What one protein surface asks of a binder

The target is an HTH arsR-type domain-containing protein from Levilactobacillus: MTTRQQAATAFEAAAPLFTVLADPYRQQILLDLGTTAEGRNVNEITEKLALSRPAVSHHLLLLKQAGLVAVTKHGTQNIYTLTLKASIHQIRALMDLLEASCERGNH
The starting binder is a minibinder of 82 residues: GRPFKWIRITSKSGTEFVFDPATGKLTFTRKGEKRTFDLSKYKVSKTKINFFVGAMFLLLVFPDDDDFEDDFRRLARFLFNR

A model of the two together, with the target as the first chain:
Amino acid sequence: MTTRQQAATAFEAAAPLFTVLADPYRQQILLDLGTTAEGRNVNEITEKLALSRPAVSHHLLLLKQAGLVAVTKHGTQNIYTLTLKASIHQIRALMDLLEASCERGNH
Amino acid sequence: GRPFKWIRITSKSGTEFVFDPATGKLTFTRKGEKRTFDLSKYKVSKTKINFFVGAMFLLLVFPDDDDFEDDFRRLARFLFNR
């Protein structure tokens, strides 16, 4: 498998992640969660946004499915925290692979 | 439609990042330097635009080093230098 084919595969695999990241409401949720090590429940996140609670819950589901937040049960509540480290590593690895696939000799 | 505006400011960088999907213009300011890119010129797919915007946001929120410029230049070259 060529480096170009590897890069195309990696780009397609990452596309859902970056689509999730490109939404301004999901960005606001991530910024808010970045201010706390303990995390927040849905009600706390909703209080900080001009969104309905169902809309916030939907955004959190998308963020969780994309691996950008983790959920921990604390009593009867779900607590959301950031898990960005793997995604940052994925972006940088993807950039390395894409750059290698497009460098000199392709022109 | 409503413009998407995203702002990230830290004590270290003071970076501001704004994307206007109606015009396709991406503006960011870092260390007093403002740069604007017109993404509509490159006739790239919405998937690539979302990729660029999402990647730039993640790199601004969780920088591992002092040199965001290298990450930005690498990503912009790949997506828009073609």

Proteins of the ArsR family are typically transcription regulators that bind DNA. The site studied here is built mostly from the target's helices, and much of it is greasy: Phe11, Phe18, Leu21, Ile88, Ile91, Met95 and Leu98 all offer nonpolar surface. Charge sits among them, notably on Arg92 and Glu99. The binder meets this surface with two helices and some loop residues. All structures and binding effects described here are computed predictions; none has been measured.

Each trial changes the working design, meaning the best one so far. A trial's swaps are kept only if predicted binding improves.

Does N50A/F62Y/D71Y hurt or help the binder's predicted binding to the target? Asn50 and Phe62 are on the binder's first helix, where Asn50 packs against the target's Ala22 and Phe62 against Leu84, Lys85 and Ile88. Asp71, on the second helix, forms a salt bridge with Arg92 and touches Met95. The trio is predicted to hurt, and the starting binder remains the working design. The model no longer settles on a placement for the binder. One possible reason is that Tyr62 brings a polar hydroxyl to a largely greasy contact, but three swaps came together and none can be blamed alone.

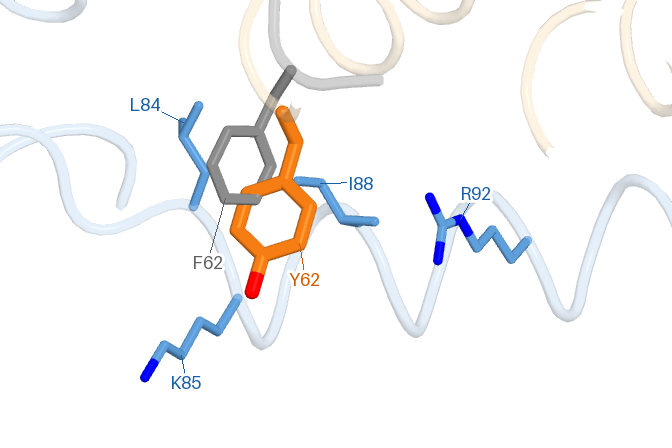
F62Y, with the old side chain in gray, the new one in orange and the target's Leu84, Lys85, Ile88 and Arg92 in blue. These views use one predicted model apiece and draw its polar contacts as dashes; the discussion ignores those that don't recur across predictions.

What does P63F/D71Y/R74L do to predicted binding? Pro63, in the loop between the helices, has no steady contact with the target. Asp71 is as before. Arg74, also on the second helix, packs on Met95 and forms salt bridges with Asp96 and Glu99. The model expects stronger binding, so all three swaps are carried forward. Phe63 now packs on Ile88, Ile91 and Arg92, Tyr71 keeps Met95, and Leu74 rests on Leu98, Glu99 and Cys102. The likely gain is more nonpolar contact, though this trial cannot divide the credit.

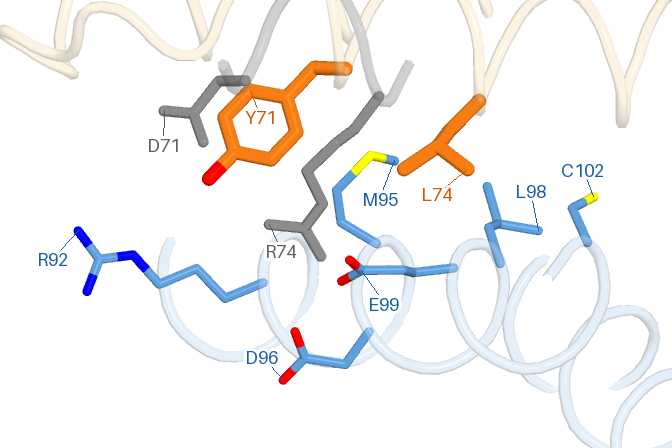
R74L and D71Y beside the target's Arg92, Met95, Asp96, Leu98, Glu99 and Cys102.

Judge F57Y/F62Y/F78V: does predicted binding to the target drop? On the first helix, Phe57 packs on Leu21, Gln27 and Leu31, and Phe62 on Leu30 and Leu84. On the second, Phe78 fills a patch formed by Ala7, Ala8, Phe11 and Leu98. Yes, it drops a long way, and the working design stands. No reliable placement remains. Two buried rings gain a hydroxyl and a third is replaced by a smaller side chain, any of which could plausibly cost contact.

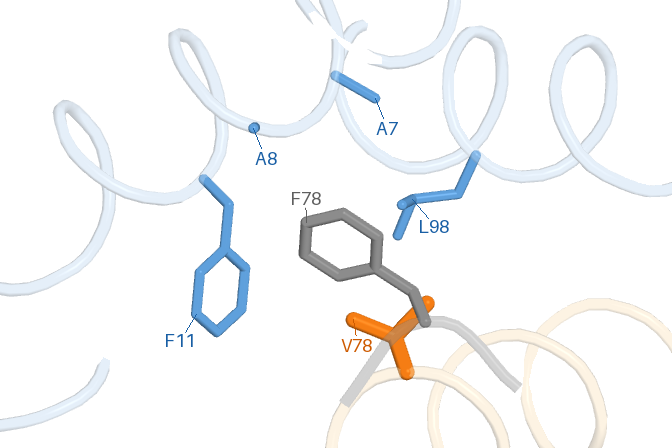
F78V at the target's Ala7, Ala8, Phe11 and Leu98.

Is F17V/F63L/L75D tolerated without loss of predicted affinity? Phe17, on a strand, only grazes the target's Gln27. Phe63 packs on Ile88, Ile91 and Arg92, and Leu75, on the second helix, on Met95. No, much of the affinity is predicted to be lost, and the swaps are dropped. The binder has no dependable placement. Asp75 would put a negative charge where a greasy side chain met Met95, a likely but unisolated cause.

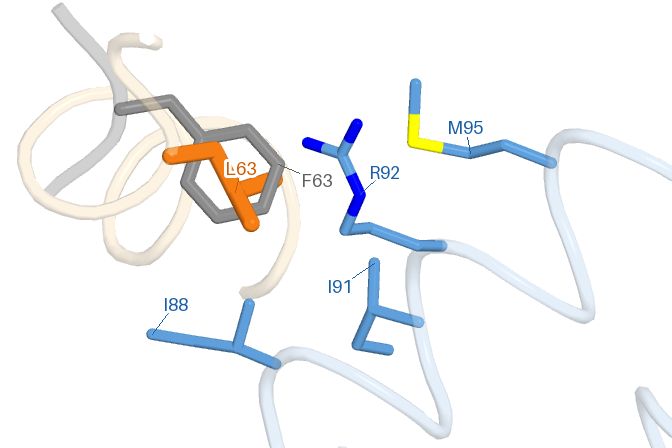
F63L near the target's Ile88, Ile91, Arg92 and Met95.

Does Y71D improve the predicted fit at the interface? This single swap restores the starting residue at a second-helix position where Tyr71 packs on Met95. No, predicted binding is about the same, and Tyr71 stays. Asp71 regains its salt bridge with Arg92 and still touches Met95, so charge pairing probably makes up for the lost ring. It also suggests that the earlier gain with P63F/D71Y/R74L owed more to position 63, position 74 or both.

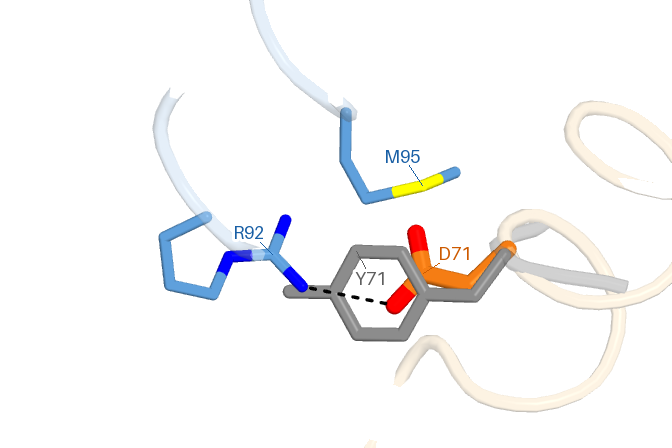
Y71D beside the target's Arg92 and Met95.

Would F51Y/L58V/F78L hurt or help, according to the model? Phe51 sits on the first helix against Phe11, Ala14, Ala15, Phe18 and Leu94. Leu58, farther along it, packs on Phe18, Leu21 and Ile91, while Phe78 holds its patch around Phe11 and Leu98. The prediction is that they hurt badly, and the working design is unchanged. The placement is lost. Val58 and Leu78 are both smaller than what they replace, which may leave gaps, but the swaps cannot be separated.

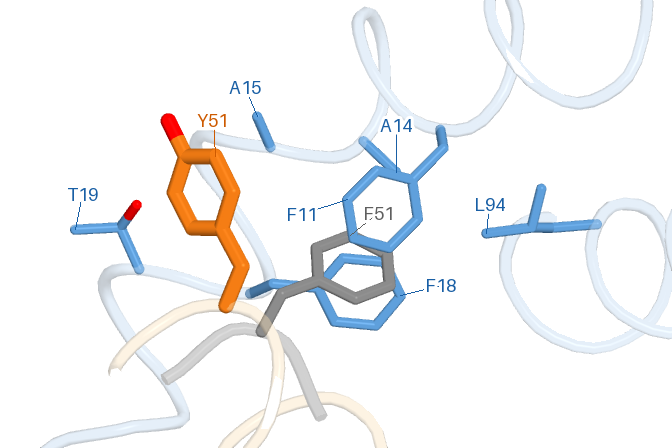
F51Y among the target's Phe11, Ala14, Ala15, Phe18, Thr19 and Leu94.

What does F78I do to predicted binding on its own? Phe78 still packs on Ala7, Ala8, Phe11 and Leu98. The swap weakens it severely, so Phe78 remains. The model finds no trustworthy placement, and here a single swap is responsible. Isoleucine is greasy too, so the missing aromatic ring is the likelier problem.

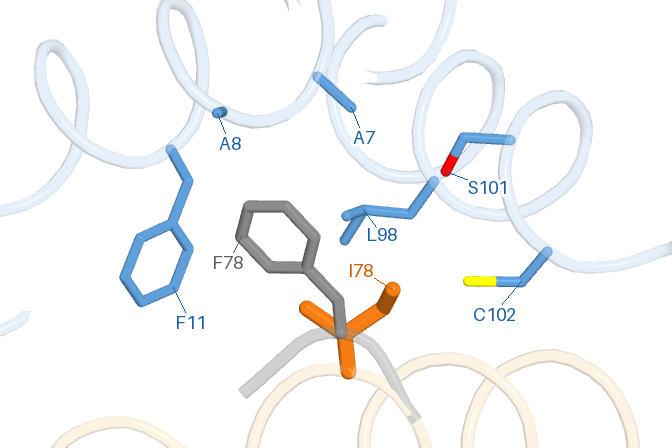
F78I with the target's Ala7, Ala8, Phe11, Leu98, Ser101 and Cys102.

Judge F51L: does predicted binding drop? Phe51 has the same five neighbors on the target: Phe11, Ala14, Ala15, Phe18 and Leu94. Yes, it drops sharply, and Phe51 is kept. The binder's placement is again uncertain. Leucine is nonpolar but has no ring, so greasiness alone seems not to be enough here.

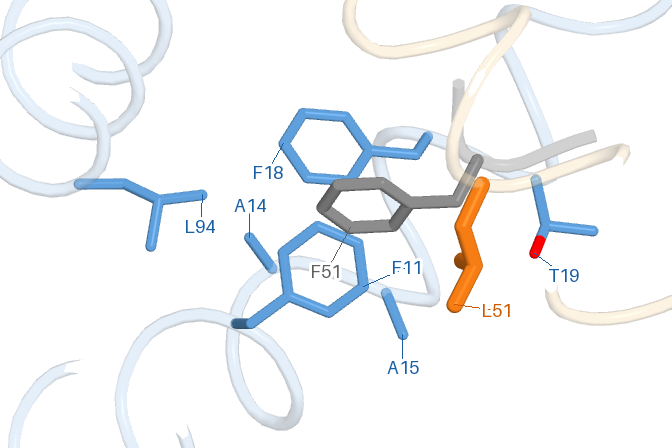
F51L near the target's Phe11, Ala14, Ala15, Phe18, Thr19 and Leu94.

Is F51T/Y71F/F78N tolerated without loss of predicted affinity? Phe51 and Phe78 have the contacts already described, and Tyr71 packs on Met95. No, the predicted loss is large, and none of the three is adopted. No firm placement survives. Asn78 is a likely contributor, being polar and ringless in a greasy patch, though the trial does not isolate it.

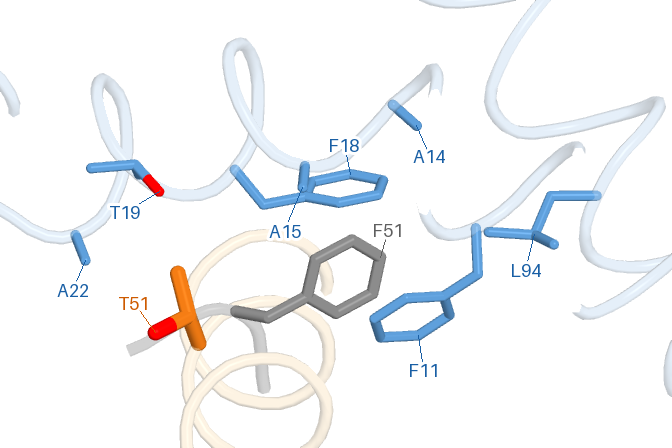
F51T beside the target's Phe11, Ala14, Ala15, Phe18, Thr19, Ala22 and Leu94.

Does F51Q improve the predicted fit with the target? It is tested alone, replacing the ring that touches Phe11, Ala14, Ala15, Phe18 and Leu94. Yes, binding is predicted to be far better, and Gln51 joins the working design. Yet Gln51 itself packs only on Phe11. Elsewhere, Leu59 and Leu74 gain contact with Met95, while Phe4 loses Tyr25. These contacts do not really explain so large a gain.

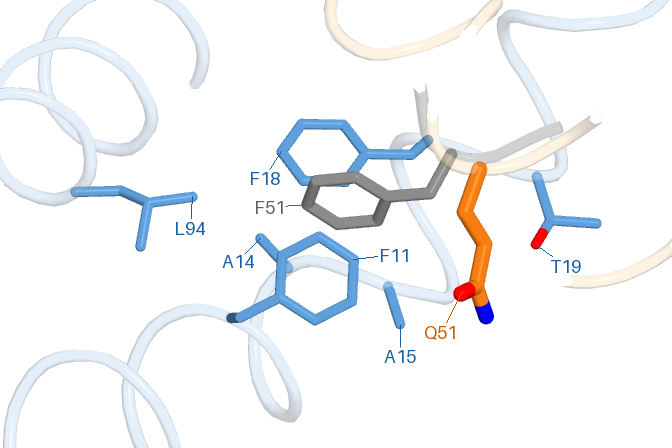
F51Q with the target's Phe11, Ala14, Ala15, Phe18, Thr19 and Leu94.

Does I9K/A55S/F63H hurt or help predicted binding? Ile9, in a loop, has no steady contact with the target at this stage. Ala55, on the first helix, packs on Phe18, and Phe63 on Ile88, Ile91 and Arg92. The set is predicted to hurt a great deal, and the working design stays put. The binder shifts on the target. Ser55 keeps Phe18, but His63 loses all steady contact, perhaps because it is more polar than phenylalanine.

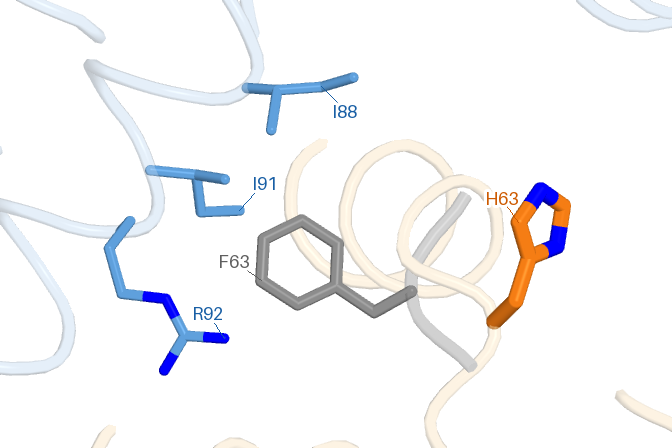
F63H at the target's Ile88, Ile91 and Arg92.

What does L58F do to predicted binding? Leu58, on the first helix, packs on Leu21, Ser87 and Ile91. Nothing notable: binding holds about steady, and Leu58 is retained. Phe58 keeps those contacts and adds Ile88, while nearby Leu59 lets go of Ile91. The larger greasy side chain seems to be accommodated without a net benefit.

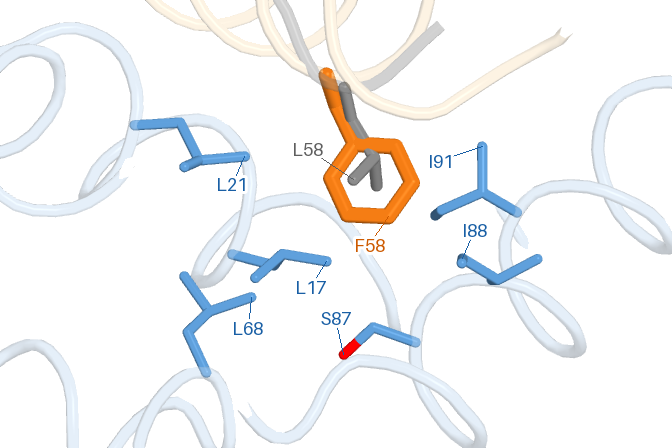
L58F among the target's Leu17, Leu21, Leu68, Ser87, Ile88 and Ile91.

Judge R2V/V53W/F78V: does predicted binding fall? Arg2, in a loop, packs on Tyr25. Val53, on the first helix, makes only light contact with Ala22 and Gln27. Phe78 packs on Ala7, Ala8, Phe11 and Leu98. Yes, it falls steeply, and the swaps are set aside. Val2 loses Tyr25, Trp53 gains little, and Val78 loses Phe11. The smaller, ringless Val78 is a reasonable suspect, given what F78I did alone.

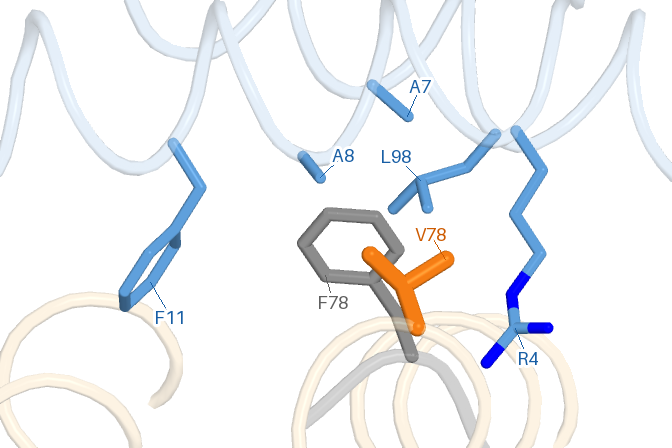
F78V near the target's Arg4, Ala7, Ala8, Phe11 and Leu98.

Is F4L/D70S/L79H tolerated without loss of predicted affinity? Phe4, in a loop, packs on Pro24. Asp70 has no steady contact, and Leu79, its neighbor on the second helix, packs on Phe11. No, affinity is predicted to fall far, and the working design continues as it was. Leu4 and His79 both keep their partners, but Gln51 loses Phe11. Histidine's greater polarity may suit Phe11 less well than leucine, though the cause is not isolated.

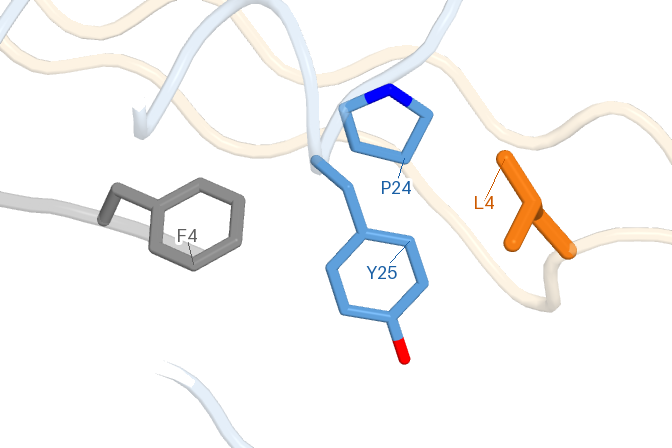
F4L with the target's Pro24 and Tyr25, the old binder laid onto the new pose.

Does F4H/N50D/Q51K improve the predicted fit? Phe4 packs on Pro24, Asn50 on Ala22 and Gln51 on Phe11. No, binding is predicted to be much worse, and all three are rejected. His4 loses its steady contact, and Asp50 keeps Ala22. Lys51 actually gains Ala15 and Phe18, plus a salt bridge with Glu12. More contacts at one position evidently do not guarantee a better design, and the contacts leave the size of this loss unexplained.

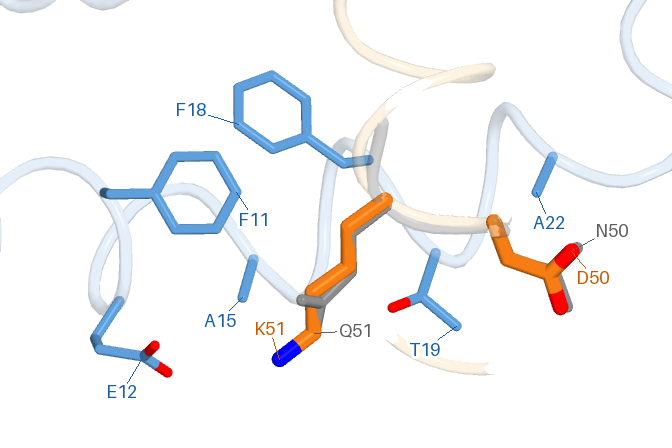
Q51K and N50D beside the target's Phe11, Glu12, Ala15, Phe18, Thr19 and Ala22.

Would F63T/L74R/L75I hurt or help, by the model's reckoning? Phe63 packs on Ile88, Ile91 and Arg92. On the second helix, Leu74 packs on Met95, Glu99 and Cys102, while Leu75 makes slight contact with Leu98. They are predicted to hurt severely, and the working design holds. The placement is lost. Thr63 is smaller and more polar than the ring it replaces, a plausible part of the trouble, but the swaps are confounded.

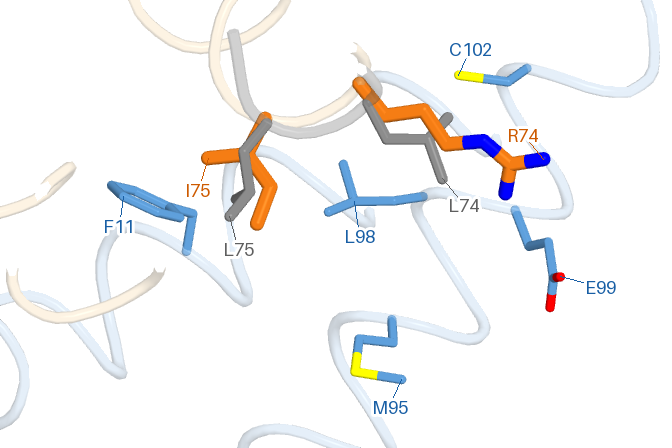
L74R and L75I with the target's Phe11, Met95, Leu98, Glu99 and Cys102.

What does L79G do to predicted binding? Leu79, on the second helix, packs on Phe11. It weakens binding greatly, and Leu79 stays. The model cannot place the binder with confidence. Glycine has no side chain to cover Phe11, and it also tends to loosen helices; either could matter.

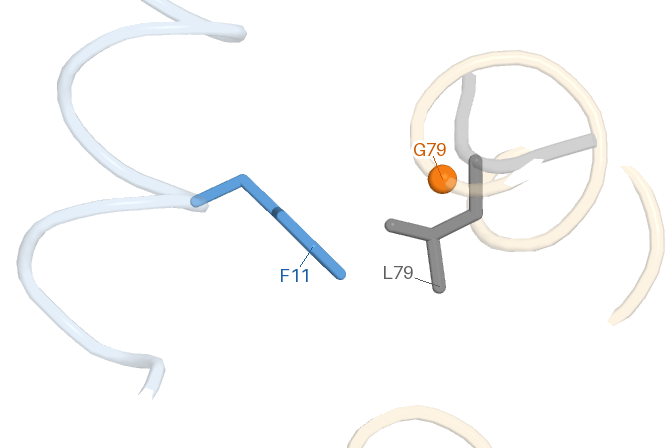
L79G at the target's Phe11.

Judge I7V/F72W/F78Y: does predicted binding drop? Ile7, in a loop, and Phe72, on the second helix, have no steady contact with the target. Phe78 packs on Ala7, Ala8, Phe11 and Leu98. No, it climbs, and all three swaps enter the working design. The binder shifts: Tyr78 keeps Phe11 and Leu98 but leaves the two alanines, Gln51 regains Phe18, and Phe4 moves from Pro24 to Ile88. Tyr78 preserves the aromatic ring, which may be why this position accepts it, but the gain belongs to the set.

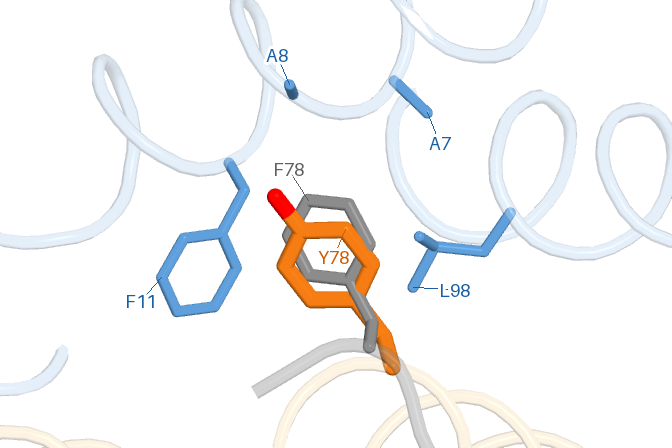
F78Y beside the target's Ala7, Ala8, Phe11 and Leu98.

That was the last trial, and its design is the overall best, predicted to bind far better than the start. It carries P63F, D71Y, R74L, F51Q, I7V, F72W and F78Y: GRPFKWVRITSKSGTEFVFDPATGKLTFTRKGEKRTFDLSKYKVSKTKINQFVGAMFLLLVFFDDDDFEDYWRLLARYLFNR

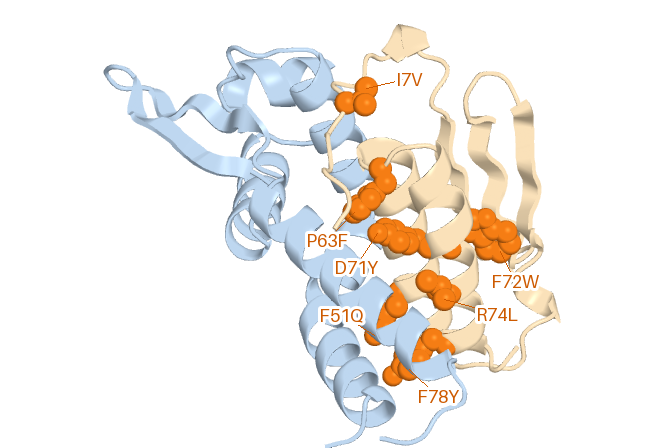
The whole final complex, target in pale blue and binder in pale orange, with side chains that differ from the start shown as orange spheres.

What, then, do the predictions favor against this target? At position 78, an aromatic ring against Phe11 and Leu98: Tyr is accepted as part of a winning set, Ile fails alone, and Val, Leu and Asn fail in company. At 79, keep leucine on Phe11; Gly fails alone and His in a group. At 63, phenylalanine covers Ile88, Ile91 and Arg92, and every set that replaces it does worse. Leucine at 74 is favored over arginine, though only grouped swaps test it.

On the first helix, Phe57, Leu58 and Phe62 cover the greasy ground around Leu21, Leu31, Leu84 and Ile91. Leu58 can become Phe without clear gain or loss, while sets adding a hydroxyl at 57 or 62 fare badly. Position 51 is the exception to the greasy rule: glutamine is strongly favored over phenylalanine, for reasons the contacts do not show, and leucine fails alone. Near Arg92, position 71 takes either Asp or Tyr.

Above all, avoid trimming or polarizing side chains that cover the greasy patches, and do not judge a swap by its number of contacts alone.